A phenylalanine near the start of a short, greasy helix marks this site on a bacterial polyketide cyclase. More phenylalanines and leucines follow it, with polar and charged residues nearby.

Target sequence: MKNKNKLDGYEHLVKPHWSADELNNLKIVTGFLQTLRSLEFDSLLTEYGSHPYIQHNIGMENGVQGVVKEGRKALKQFPEFSIEAKHVYVDGEFVIIHSHMTAKAAHHGIDSRGLNVIDIWKVSDGKIVEHWDSIQPLDFGGRLFSLFTGGTVKNGNGRF

Starting minibinder, 74 residues: GKTLKKRTFVFRIPVDPDDEPLTKRRVYNHLVEIQDILEALGVDEPWADEPPKLVPNGDGTATLIVIVYYELED

Here is the predicted structure of the unmutated complex.
């Protein structure tokens, strides 16, 4: 089935003041996320990777290819990985999703586990063209790993 | 009251100079093991005052050293 409900899991977060274009921009982003969660990596590259995707998370390689690379690793190690959207904001071309990400079913919904994540996407002419994020590790293993690595720089697009 | 604990975790891991991402993944997995151990002890808010250290042994392995602190109810 190719035509998923792209807002599935987000309906309760939709705001009535958004324009039709803004709602469509949200649907493009949530469709991207659903495709990633479904492990449909070839579809992700085909639908979203045929144009520039400028990545500002310095720990990811540029482009949709970088998202696929990290997604493959994360979902292989943590098949129960979950993204729970807490807040969604749309302002013109920009979609912002504040999420709680957790690696284990036992951690879902637990405030002191996983990652506190804000993602910002820019959608231009129906295409995701740019991404920023801010990630705060909440669990101890993640906080320790951040201290150990100091981060990895894999692109030169700037942080802002 | 609560009692302060200091605990040093030590692991010996293979290191591959041609596959640094694999080495980092092995380190990450041990840090998750520490988290799991502390969760099992009922520790909610552990902390560290210094980064984990990975010290080469000269034989294709390295020693991962992690010093952690936490409080337990008496």
């Amino acid at each position: 089935m190719k035509n998923k409900n792209k807002l599935d899991g987000y309906e309760h977060l939709v705001k009535p003041h958004w324009s039709a274009d803004e709602l469509n921009n949200l649907k493009i982003v949530t469709g991207f996320l659903q495709t990633l969660r479904s492990l449909e990596f070839d579809s992700l590259l085909t639908e979203y990777g045929s144009h520039p995707y400028i990545q500002h998370n310095i720990g990811m390689e540029n482009g949709v290819q970088g998202v696929v690379k990290e997604g493959r690793k994360a979902l292989k190690q943590f098949p129960e990985f979950s993204i729970e959207a807490k807040h969604v904001y749309v302002d013109g071309e920009f979609v912002i999703i504040h999420s709680h990400m957790t690696a284990k079913a036992a951690h879902h919904g637990i405030d002191s586990r996983g990652l506190n994540v804000i993602d910002i996407w820019k959608v231009s002419d129906g295409k995701i063209v740019e991404h920023w994020d801010s990630i705060q590790p909440l669990d101890f293993g993640g906080r320790l790993f951040s201290l150990f690595t100091g981060g990895t720089v894999k692109n030169g697009n700037g942080r802002f | 009251g609560k009692t302060l604990k200091k605990r040093t975790f030590v692991f010996r891991i293979p290191v591959d100079p041609d596959d640094e991402p694999l080495t980092k993944r092995r380190v990450y997995n041990h840090l998750v093991e520490i988290q799991d151990i502390l969760e099992a002890l009922g520790v909610d808010e552990p902390w560290a005052d210094e980064p984990p250290k990975l010290v080469p042994n000269g034989d294709g392995t390295a020693t991962l050293i992690v010093i952690v602190y936490y409080e337990l109810e008496d």

All structures and binding effects here are computed predictions, and none is a measurement.

At the start, the binder's first helix, a loop and two strands cover target Phe140, Leu144, Phe145, Leu147 and Phe148. Every mutation is in the binder, and each variant is built from and compared with the current lead, initially the starting design.

## Positions 35 and 38

What happens with Gln35 to Glu and Leu38 to Trp?

The variant ranks far worse and has no reliable pose. In the current lead, Gln35 lies against target Asp139 and Leu38 against Phe140. Charge repulsion or a bulky indole could interfere, but the two effects are not separated.

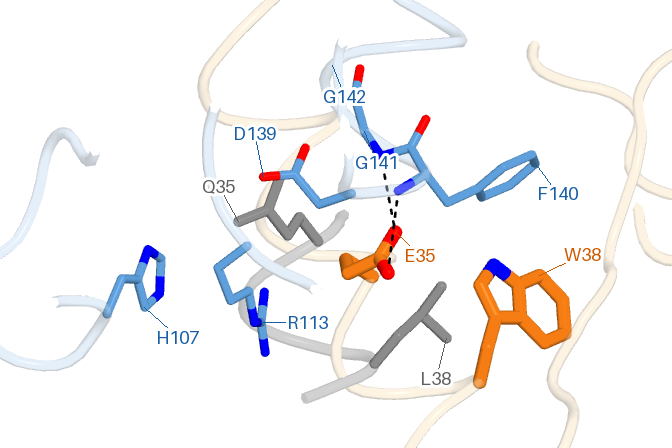
Gln35 to Glu and Leu38 to Trp near target Asp139 and Phe140, with old side chains gray, new ones orange and target residues blue. Dashes in these pictures mark polar contacts in a single prediction; the text counts only contacts that most of the models share.

## Positions 27 and 46

How do Val27 to Leu and Pro46 to Val fare?

Predicted binding is much weaker, and the binder's placement is uncertain. Val27 originally touches target Phe148, while Pro46 meets Phe140 and makes a backbone hydrogen bond to Arg143. Both replacements are hydrophobic, so shape may matter here.

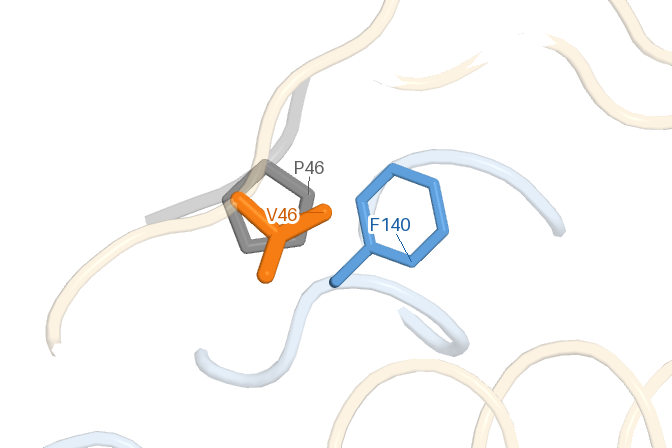
Pro46 to Val beside target Phe140.

## Positions 45, 48 and 52

What follows from Glu45 to Ser, Ala48 to Leu and Pro52 to Ala?

The modelled interface deteriorates sharply, leaving no trustworthy pose. Glu45 and Ala48 only graze the target, whereas Pro52 nestles among target Leu144, Leu147 and Phe148. Losing that ring is a plausible cause.

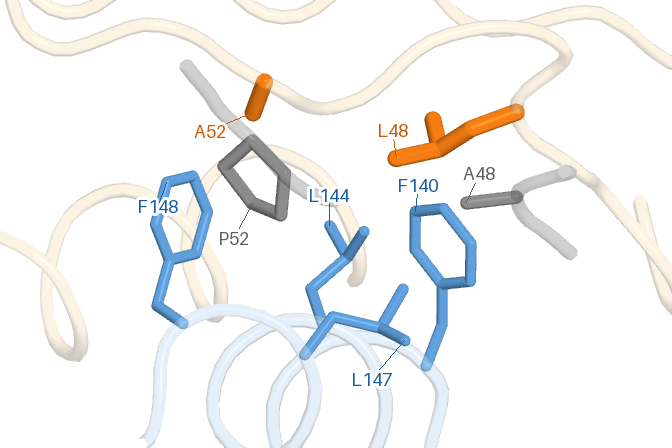
Ala48 to Leu and Pro52 to Ala with target Phe140, Leu144, Leu147 and Phe148.

## Positions 27 and 52

What about Val27 to Ile with Pro52 to Leu?

This pair ranks far worse, and its contacts cannot be assigned. Both original residues rest on target Phe148, so enlarging them together may crowd it.

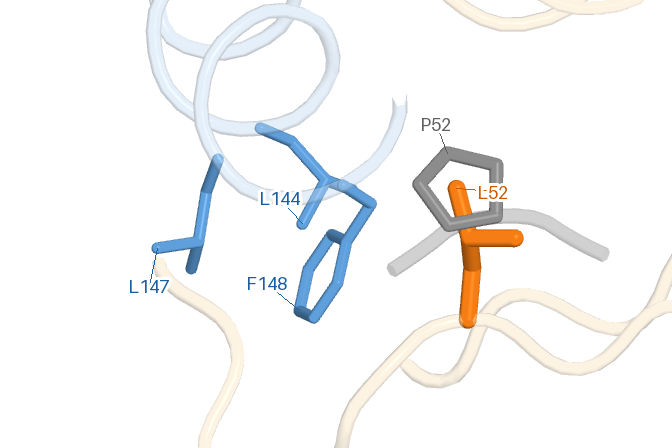
Pro52 to Leu against target Leu144, Leu147 and Phe148.

## Positions 35, 46 and 52

What do Gln35 to Thr, Pro46 to Gly and Pro52 to Phe do?

The variant is predicted to bind much more weakly, with no dependable pose. Gln35 had a hydrogen bond to the backbone of target Gly141, and both prolines lay on the hydrophobic helix. Removing both rigid rings may loosen the binder's loop.

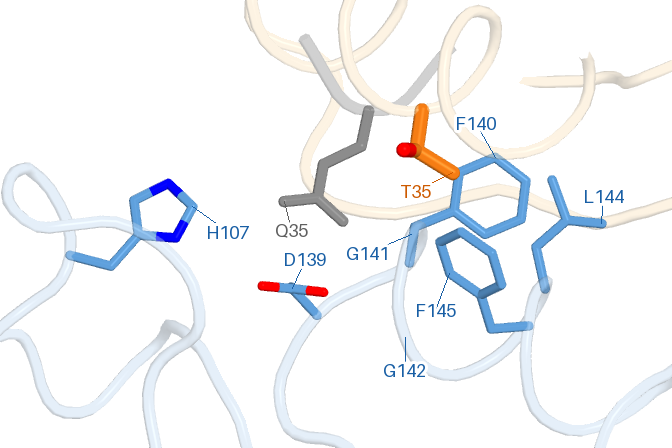
Gln35 to Thr near target Asp139, Phe140 and Gly141.

## Positions 46 and 52

How does the loop take Pro46 to Ile and Pro52 to Lys?

The design ranks worse and cannot be placed with confidence. Isoleucine changes the shape offered to target Phe140, and lysine brings a charge to the spot facing Leu144 and Phe148, where burial is probably costly.

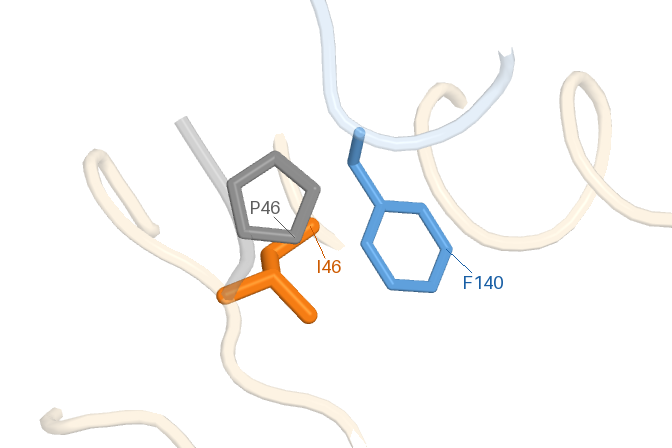
Pro46 to Ile next to target Phe140.

## Positions 29, 31 and 68

What comes of Asn29 to Leu, Leu31 to Ser and Val68 to Ile?

Weaker binding is predicted, with the pose unresolved. Leucine cannot reproduce Asn29's hydrogen bond to target Gln77, and small, polar serine seems a poor substitute for Leu31 against Leu144 and Phe145. Isoleucine also adds bulk where Val68 meets target Phe140.

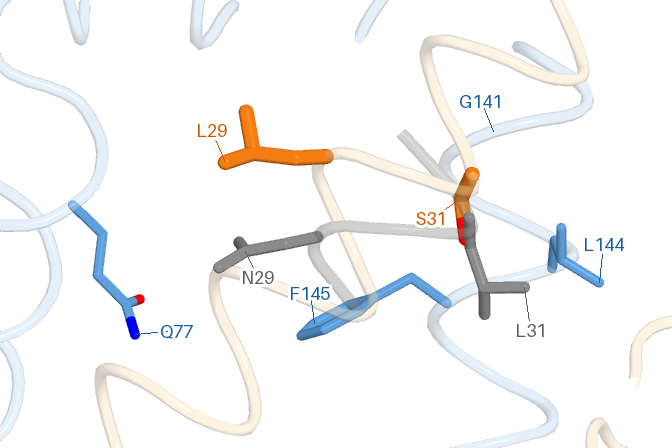
Leu31 to Ser and Asn29 to Leu with target Gln77, Leu144 and Phe145.

## Positions 48 and 54

Where do Ala48 to Trp and Leu54 to Ala leave the design?

It ranks far worse and lacks a clear binding mode. Tryptophan may not fit where Ala48 skims target Phe140 and Leu144, while alanine shortens the strand residue that reached Phe148.

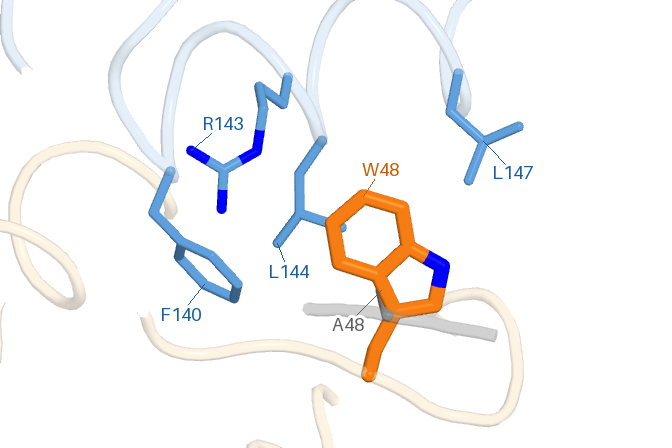
Ala48 to Trp near target Phe140, Arg143, Leu144 and Leu147.

## Positions 24 and 48

What is the effect of Lys24 to Tyr and Ala48 to Ile?

The modelled interface deteriorates greatly, and no firm pose emerges. Lys24's hydrogen bond to target Thr152 may be missed, or a branched residue may disturb the loop at the interface's edge.

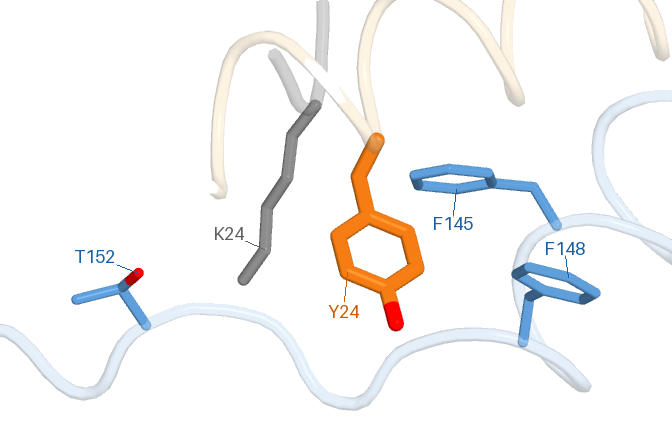
Lys24 to Tyr beside target Phe145, Phe148 and Thr152.

## Positions 47 and 68

How do Trp47 to Ser and Val68 to Ser compare?

Binding is expected to be much weaker, and the new contacts are unknown. Val68 sits against target Phe140, which Trp47 just brushes. Two serines remove hydrophobic bulk that may also support the binder's own fold.

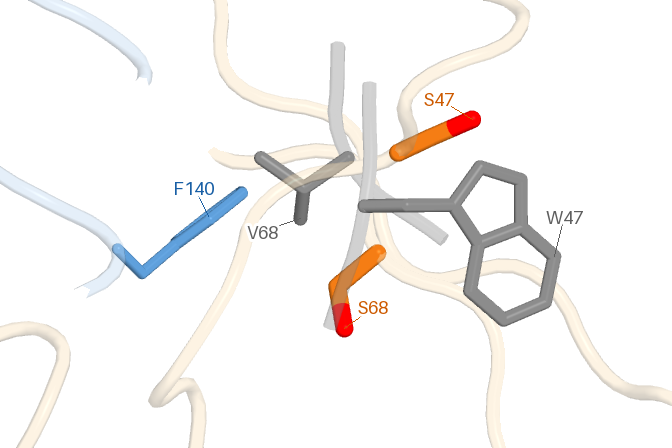
Val68 to Ser and Trp47 to Ser near target Phe140, overlaid on the earlier design's pose.

## Positions 25 and 39

What changes with Arg25 to Leu and Glu39 to Ala?

The variant ranks worse, with an uncertain placement. Arg25 hardly reaches target Gln77, but Glu39 hydrogen-bonds to His107 and forms a salt bridge with Arg113. Alanine can do neither, making it the likelier cause.

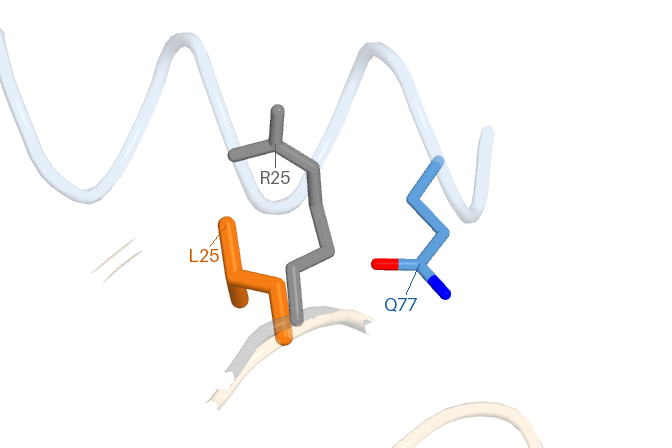
Arg25 to Leu near target Gln77, overlaid on the earlier design's pose.

## Positions 32, 34 and 54

What results from Val32 to Leu, Ile34 to Leu and Leu54 to Glu?

The ranking is essentially unchanged, and the starting design remains the current lead. Leu32 reaches target Lys104 and Gly141, where valine had no steady contact. Leu34 and Glu54 keep the contacts with target Phe140 and Phe148, respectively. The pose shifts, giving binder Arg25 a salt bridge to target Glu70 but losing hydrogen bonds to Gln77 and His107, so gains and losses may cancel.

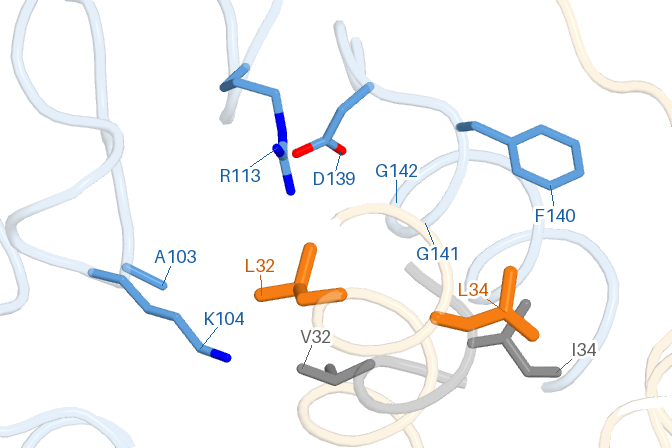
Val32 to Leu and Ile34 to Leu with target Lys104, Phe140 and Gly141.

## Positions 28 and 51

How does the binder respond to Tyr28 to Ile and Pro51 to Ile?

It is predicted to bind far more weakly, without a credible pose. Tyr28 lies against target Phe78 and Phe145, and Pro51 against Leu147. Isoleucine probably cannot replace tyrosine's broad aromatic face.

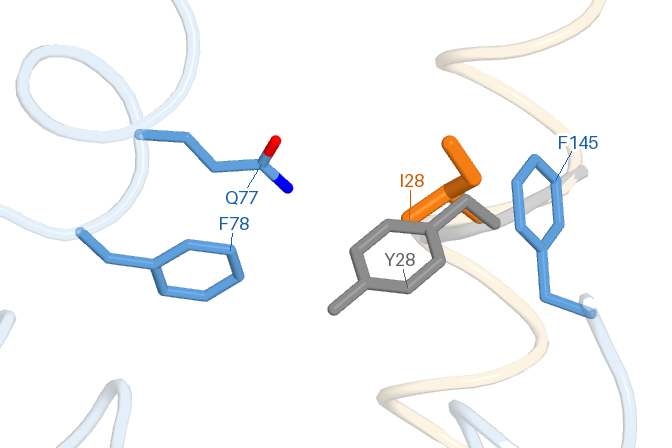
Tyr28 to Ile near target Gln77, Phe78 and Phe145, overlaid on the earlier design's pose.

## Positions 24, 35 and 46

What about Lys24 to Asn, Gln35 to Glu and Pro46 to Leu?

The modelled interface improves greatly, and this variant becomes the current lead. In a shifted pose, Asn24 exchanges lysine's bond to target Thr152 for a hydrogen bond to Gln77 and contact with Phe145. Glu35 forms a salt bridge with target Arg113 and hydrogen-bonds to the backbone of Phe140 as well as Gly141, despite the like charge of nearby Asp139. Leu46 still touches target Phe140 but lacks the bond to Arg143.

Elsewhere, binder Pro21 and Arg25 settle against target Gln77, while binder Asp36 loses its salt bridge to target Lys104. No single mutation can take the credit, though Glu35 is evidently acceptable in this company, unlike in its pairing with Trp38.

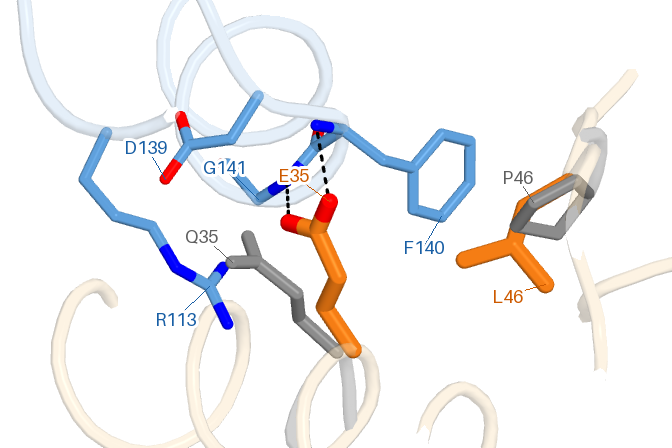
Gln35 to Glu and Pro46 to Leu near target Arg113, Asp139, Phe140 and Gly141, with the old binder laid onto the new pose.

## Positions 35 and 52

What happens with Glu35 to Thr and Pro52 to Phe?

The variant ranks far worse. Thr35 keeps the hydrogen bond to target Gly141 but loses the Arg113 salt bridge and the bond to Phe140. Phe52 touches target Leu144 and Phe148 just as proline does, so the contacts do not reveal its share of the decline.

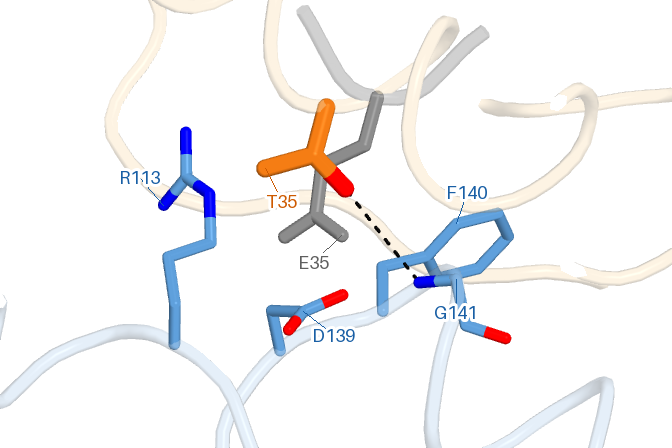
Glu35 to Thr beside target Arg113, Asp139, Phe140 and Gly141.

## Positions 27, 28 and 39

How do Val27 to Ile, Tyr28 to Phe and Glu39 to Asn fare?

Much weaker binding is predicted, and the pose becomes unreliable. The mutations add bulk by target Phe148, remove the hydroxyl from a ring lying among Phe78, Ala103, Lys104 and Phe145, and eliminate a charge paired with Arg113. Any of these could contribute.

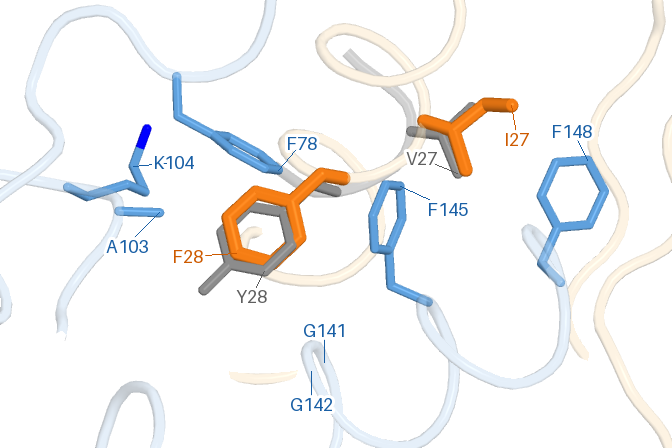
Tyr28 to Phe and Val27 to Ile with target Phe78, Lys104, Phe145 and Phe148.

## Positions 35 and 46

What follows from Glu35 to Thr and Leu46 to Pro?

The variant is predicted to bind more tightly and becomes the current lead. Thr35 gives up the salt bridge to target Arg113 but keeps the Gly141 bond and hydrogen-bonds to Asp139, presumably relieving charge repulsion. Pro46 meets target Phe140 as leucine did, and binder Ile34 and Leu38 regain contact with that ring. The same threonine ranked far worse alongside Phe52 and Leu46, which suggests that the loop residues make the difference.

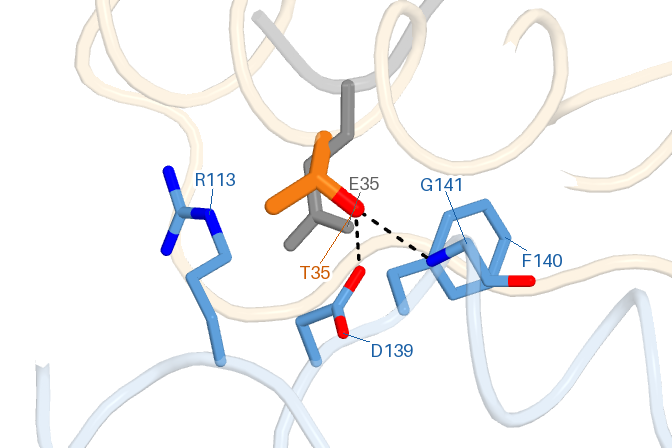
Glu35 to Thr with target Arg113, Asp139, Phe140 and Gly141.

## Positions 35 and 52 again

What do Thr35 to Ser and Pro52 to Met do?

The modelled interface deteriorates sharply, with no convincing pose. Serine retains a hydroxyl for target Asp139 but lacks threonine's methyl group. Flexible methionine may fit target Leu144 and Phe148 less well than proline's compact ring.

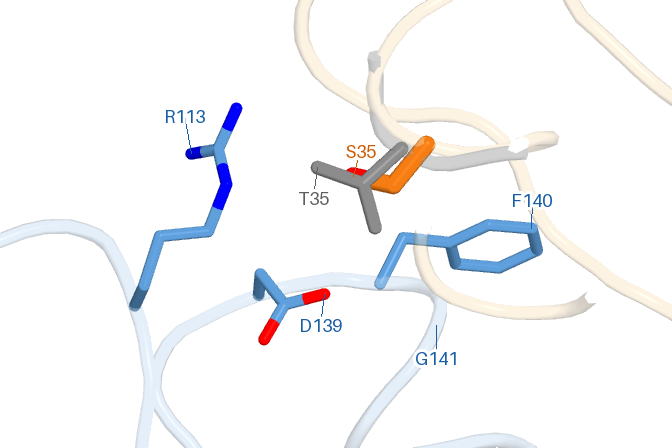
Thr35 to Ser near target Asp139 and Gly141, overlaid on the earlier design's pose.

## What does this target want from a binder?

The best design overall is: GKTLKKRTFVFRIPVDPDDEPLTNRRVYNHLVEITDILEALGVDEPWADEPPKLVPNGDGTATLIVIVYYELED

It carries Lys24 to Asn and Gln35 to Thr, ranks far better than the start, and has a confidently predicted interface.

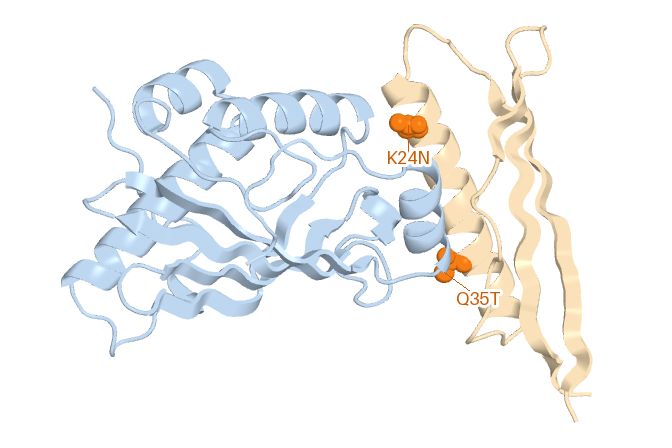
The final complex, with the target pale blue, the binder pale orange and the side chains changed from the start as orange spheres.

The predictions favor close hydrophobic cover of the target's greasy helix. Binder Ile34, Leu38, Pro46 and Val68 surround target Phe140, while binder Val27, Leu31, Pro51, Pro52 and Leu54 cover the stretch from Leu144 to Phe148. The aromatic ring of binder Tyr28 spans target Phe78 and Phe145.

Around this core, they favor matched polar groups: a short amide at binder position 24 for target Gln77, threonine at 35 for Asp139 and the Gly141 backbone, and acidic residues at 36 and 39 for Arg113. In some combinations, the binder also accommodates Glu35, Leu46 or Glu54.

The predictions argue most consistently against replacing Pro52, since every variant that does so ranks worse. Enlarging Val27 or Ala48, replacing Tyr28, neutralizing Glu39 and putting serine at hydrophobic positions also accompany weaker predicted binding. Because the mutations always come in groups, these preferences are inferences from combinations.